A leucine and a glutamate, one helical turn apart, gave this site on the cell wall hydrolase of Herbiconiux daphne its mixed character, with a strand on one side and an acidic loop on the other. The starting design against it was a helical minibinder of 70 residues. Every structure and binding outcome described here was computed, not measured.

Target: MPVSVDTLYTAVTVYKEARGEPRQCQVLVAEVVRNRMDNKGMTAGEVVKERGQFSWVPLLRGKSISSEYDRLKIRTRNGDKEMLNQAVDIAQDVLDPEYDTGNNLFYFHSRRGHKYDVKCGNLYFSYRHK

Starting binder: QPISLEAFLFLRQYGQGLRVFRRHGTPEELAALNRLYQRAARNPTPAVLRAFLRRVEARVAVILERAARQ

Folding the sequences together gives this model.
């Protein structure tokens, strides 16, 4: 089955930001993307590509997300390949139109000492606020 | 003030299960649910979580009764 561009943007974000984290924390990363999509009326690709949001995105240097996904598939060892596949599975689930994230997490970071609302693994998540 | 992952996942599980608000609720009811979630998440003591459950259950009952009269 072909994987949509939005699924690829979400999956690669999960992989690059959270591949070493527990699965639940990977799910929360995908849910932040979905919550931003719903709040802003944007596609996952638009959310992920917002200026300054994800440091890996400028490193694409204009290459398509499909090319980056193919590169990751070819270059990863078996363990990392499983993490990439898991990220795709998570993204497909979270982007299902019927999926309800059940929360309002809107930001995350890995910086010790910065403010946050909930910690999951080594990731620090925050709600959207005024 | 941060909340524990456990308390957060508890609140998230209830949020995921409240499809009634998304399918049958008014925008006002959905906004009220979101406010209840945010308040509980800021201070998720057992008492706050129990009060949250009671309020959510009461609102779900109203919505379902209204939907059933269709």

The first variant carried L5M, in the binder's first helix, where the leucine rested against target C120. Predicted binding was greatly diminished, and the starting design remained the template, the best design so far. The complex could not be modelled reliably, perhaps because flexible methionine fitted the strand less well than branched leucine.

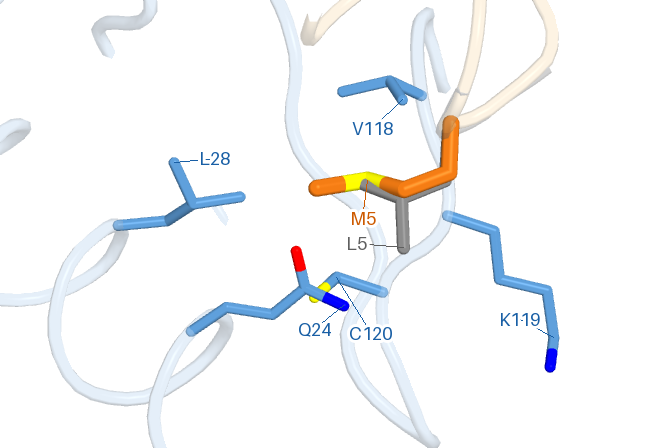
L5M, with the old side chain in gray, the new one in orange, and target Q24, L28, V118, K119 and C120 in blue. Throughout, dashed lines are the polar contacts of just the one model drawn; the text counts only contacts that most of the models share.

I3Y/S4E altered the binder's N-terminal loop, where I3 hydrogen-bonded to target D117, backbone to backbone, and S4 grazed V118. Predicted affinity fell steeply. No convincing binding mode emerged, and either the added bulk or the added charge could have been responsible.

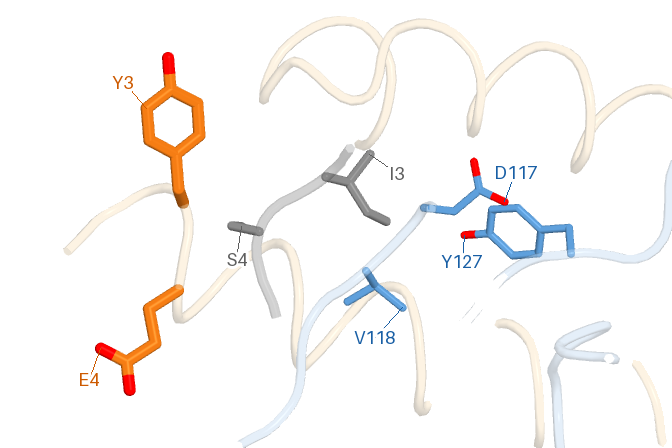
I3Y/S4E, superposed on the template's pose, with target D117, V118 and Y127.

Binder L9 lay against Q24 on the target helix. Introduced into the template, L9F produced a large loss in predicted binding. The binder's placement became uncertain, possibly because there was too little room for a rigid ring.

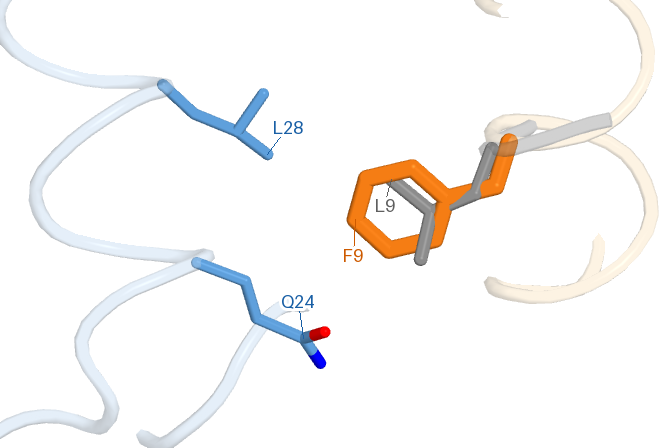
L9F with target Q24 and L28.

P2Y replaced the binder proline that leaned on target Y116. Modelled binding was much diminished. With no dependable structure to inspect, I could only suppose that proline's stiff backbone, or its fit against an aromatic ring, had mattered.

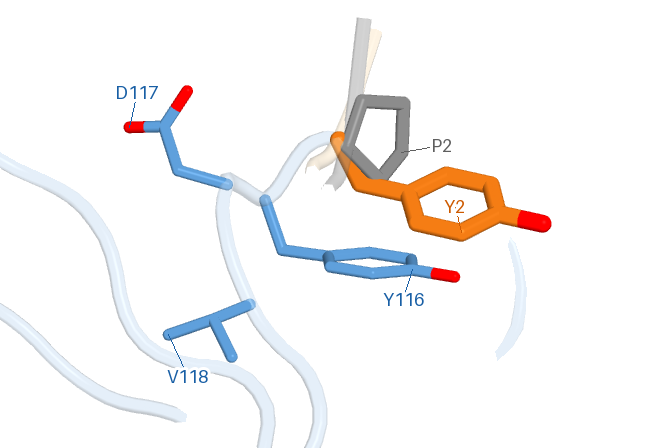
P2Y with target Y116, D117 and V118.

L36E put a charge in the binder's second helix, where the leucine had no persistent contact with the target. Predicted affinity went up, and this variant became the template. The glutamate made no persistent contact either, and binder R23 lost its salt bridge to target E98, so the contacts did not explain the gain.

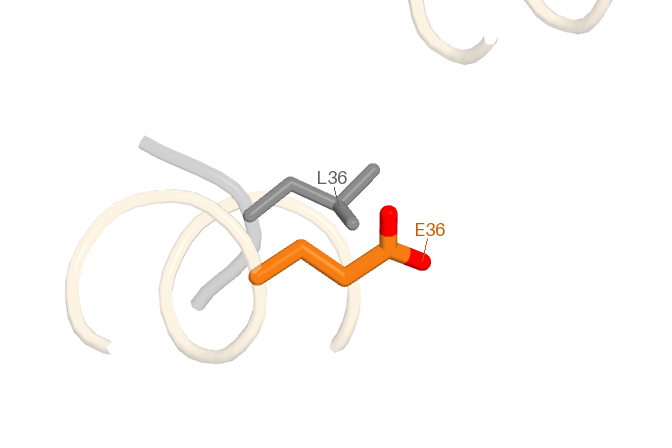
L36E, with the old binder superposed on the new pose and no target residue near enough to draw.

Binder F8 nestled among target L28, N103, L105 and V118. On the L36E template, F8Y produced a severe loss in computed binding. No credible complex was found. Tyrosine adds only a hydroxyl, which was probably costly to bury in this largely nonpolar pocket.

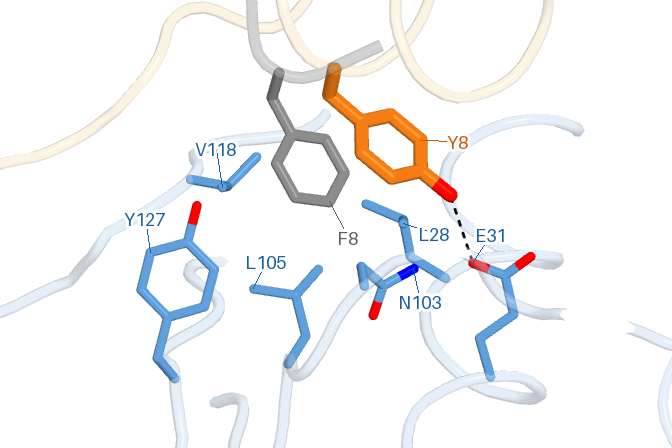
F8Y with target L28, E31, N103, L105, V118 and Y127.

R12G removed the binder side chain that formed a salt bridge with target E31 and lay over G102. Predicted binding was roughly preserved, and the template kept its arginine. The glycine only brushed G102, but binder F8 gained contact with target Y127, binder Q16 shifted its packing from T101 to D100 and G102, and binder R19 left D100. This rearrangement may have offset the missing salt bridge.

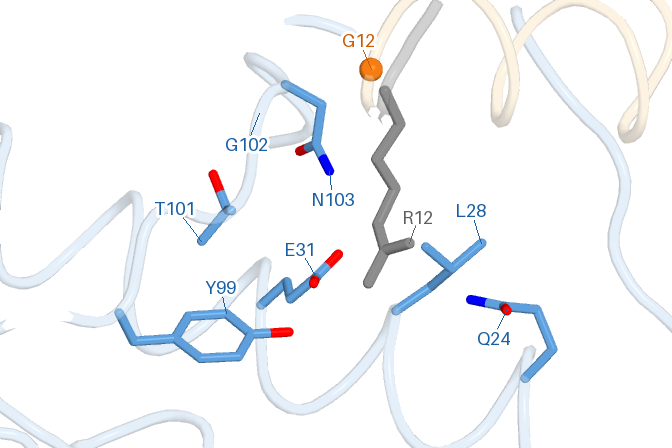
R12G with target Q24, L28, E31, Y99, T101, G102 and N103.

Q16H changed a binder glutamine that hydrogen-bonded to the backbone of target D100 and T101 and packed against T101. Predicted affinity dropped sharply. The histidine sat against D100 without those bonds, although binder R12 gained one to the T101 backbone. The ring presumably could not match the reach and geometry of the amide.

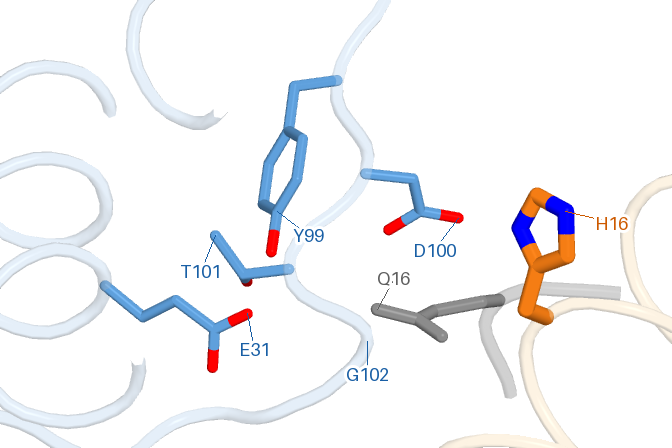
Q16H with target E31, Y99, D100, T101 and G102.

I3V/F8W combined substitutions at the backbone pairing with target D117 and in the pocket around target L28. Together they produced a large loss in modelled binding. The binder found no well-defined position. Tryptophan may have been too big for the pocket, but the valine could not be ruled out.

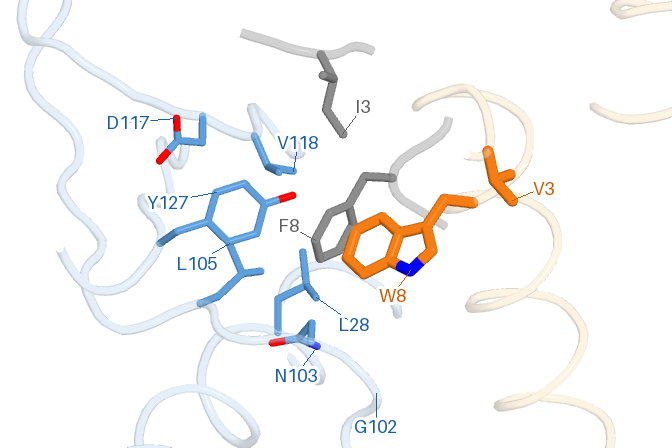
I3V/F8W with target L28, G102, N103, L105, D117, V118 and Y127.

P2A/F8W paired the same pocket substitution with removal of the proline on target Y116. Expected binding was greatly diminished. Again there was no trustworthy complex, which cast suspicion on the shared tryptophan, though it was never tested alone.

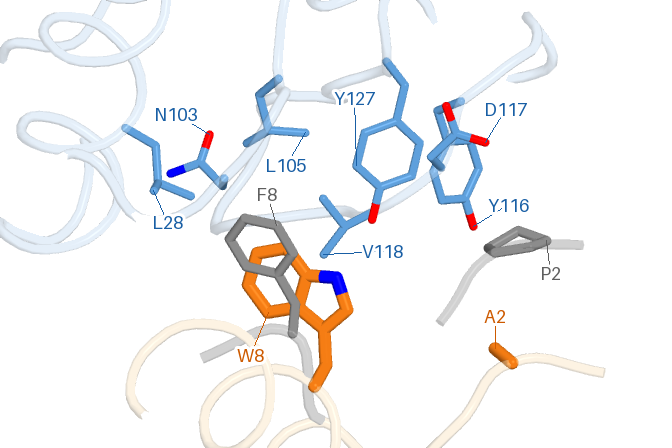
P2A/F8W, superposed on the template's pose, with target L28, N103, L105, Y116, D117, V118 and Y127.

L5Q/R12N put amides in place of the leucine on target C120 and the arginine paired with target E31. Predicted affinity went far down. The binding mode was unresolved; giving up a nonpolar contact and a charge pair together might have been too much, but their effects could not be separated.

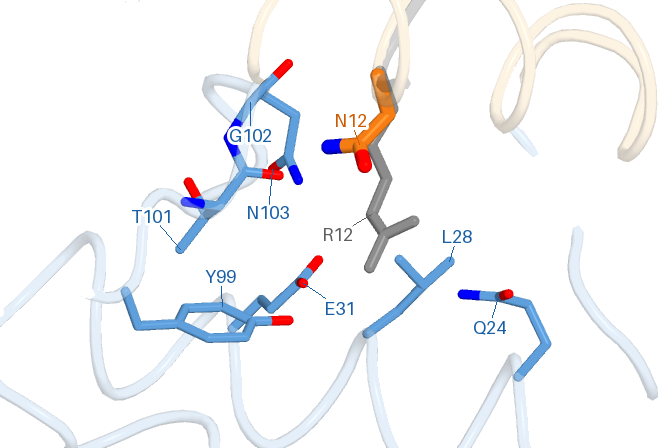
R12N, superposed on the template's pose, with target Q24, L28, E31, Y99, T101, G102 and N103.

L9H/R12H changed the binder residues facing Q24 and E31 on the target helix. The pair produced a heavy loss in computed binding. No reliable arrangement remained to show which histidine was less well tolerated.

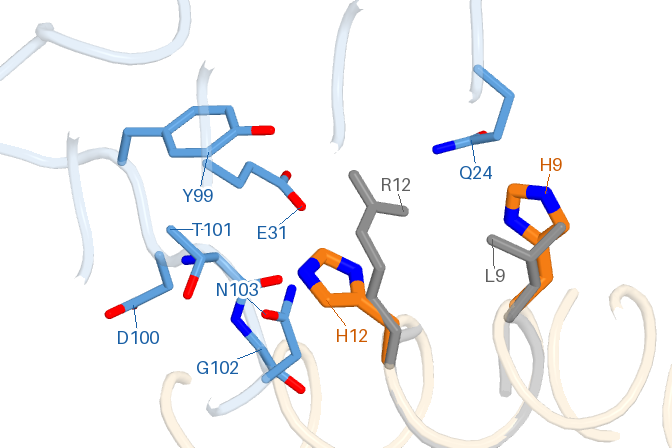
L9H/R12H, superposed on the template's pose, with target Q24, E31, Y99, D100, T101, G102 and N103.

R12F alone exchanged the arginine at target E31 and G102 for an aromatic residue. Predicted binding was severely diminished. The binder could not be placed with any certainty. Since glycine had been tolerated, a bulky nonpolar ring beside the carboxylate was a likelier cause than the absent salt bridge.

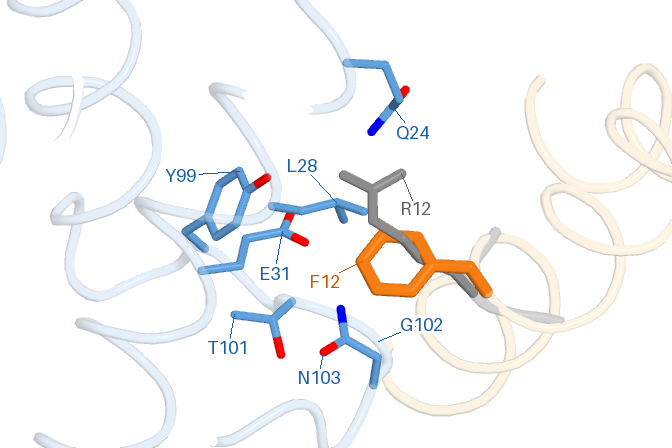
R12F, superposed on the template's pose, with target Q24, L28, E31, Y99, T101, G102 and N103.

G15K added a side chain where the binder's first helix had only skimmed target G102. Predicted affinity rose, and the template now carried G15K/L36E. The lysine packed against G102, binder Q16 gained hydrogen bonds to target E31 and Y99, and binder R19 formed a salt bridge with target E98. Lysine may have filled a gap, steadied the helix and complemented the loop's negative charge.

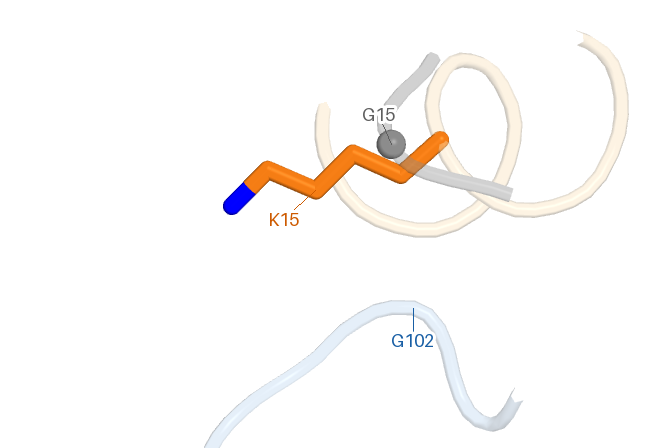
G15K with target G102.

P2A/K15L replaced the proline on target Y116 and the new lysine on target G102. In this template it produced a large loss in predicted binding. Both new residues kept those contacts, but binder Q16 lost its bond to target E31, and binder R19 moved its salt bridge from E98 to D100. Either a looser N-terminus or the missing positive charge could have contributed.

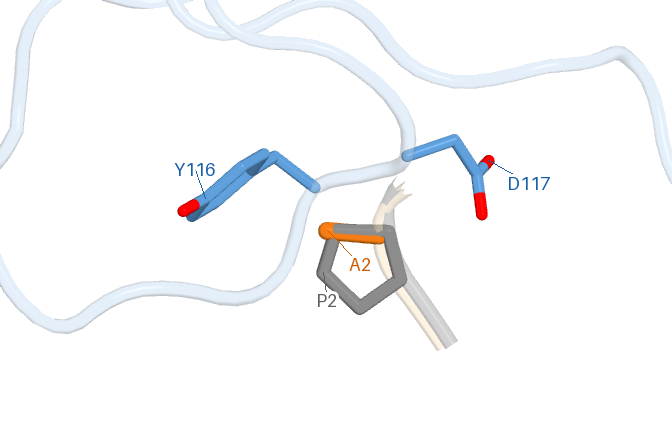
P2A with target Y116 and D117.

R12E reversed the charge of the binder arginine, which now touched target L28 as well as G102 and E31. Modelled binding was strongly diminished. No settled complex emerged, plausibly because the new carboxylate repelled E31.

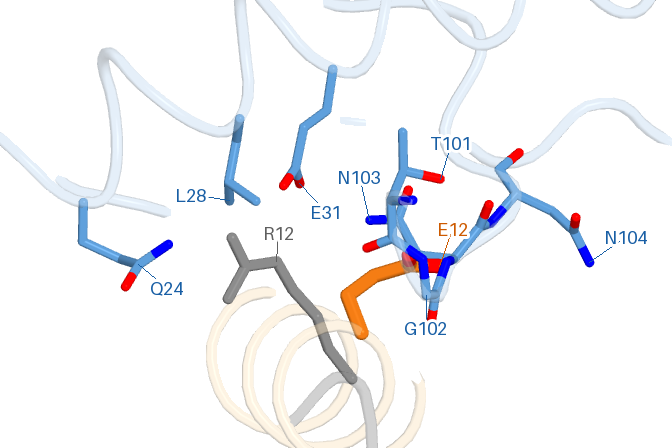
R12E, superposed on the template's pose, with target Q24, L28, E31, T101, G102, N103 and N104.

Q13A/L53Q altered residues in the binder's first and third helices, neither in consistent contact with the target. Predicted affinity went up, and both substitutions were kept. A13 still made no consistent contact, Q53 just reached target Q24, and binder Q16 lost its bonds to target E31 and Y99. These contacts did not account for the improvement, and neither substitution could be credited alone.

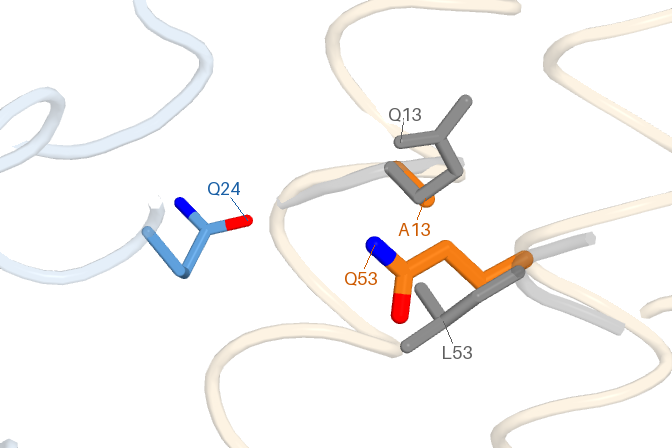
Q13A/L53Q with target Q24.

The best design overall was therefore Q13A/G15K/L36E/L53Q. It was predicted to bind far better than the starting design, through a confidently modelled interface.

Final binder: QPISLEAFLFLRAYKQGLRVFRRHGTPEELAALNREYQRAARNPTPAVLRAFQRRVEARVAVILERAARQ

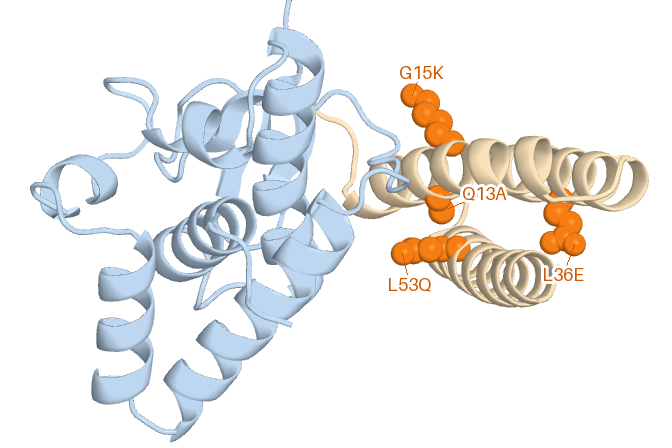
The final complex, with the target in pale blue, the binder in pale orange and the side chains that differ from the start as orange spheres.

Taken together, the predictions favored a binder with a closely fitted nonpolar face: F8 in the pocket formed by target L28, N103, L105 and V118, flanked by L5 on target C120 and L9 on target Q24. At the N-terminus they favored P2 against target Y116, and I3 pairing its backbone with target D117. Methionine at binder position 5, tyrosine at 2 or 8, and phenylalanine at 9 were each strongly disfavored, while tryptophan at 8 was suspect only from paired substitutions.

Along the target's acidic loop, the predictions favored polar and basic side chains: Q16 bonding to the backbone of D100 and T101, and K15 over G102, with R19 and R23 bridging to D100 and E98 in the final model. Binder position 12, facing target E31, accepted arginine or glycine, whereas glutamate and phenylalanine were residues to avoid. The predicted gains came from the edge of the interface or beyond it, with the central side chains left as they were.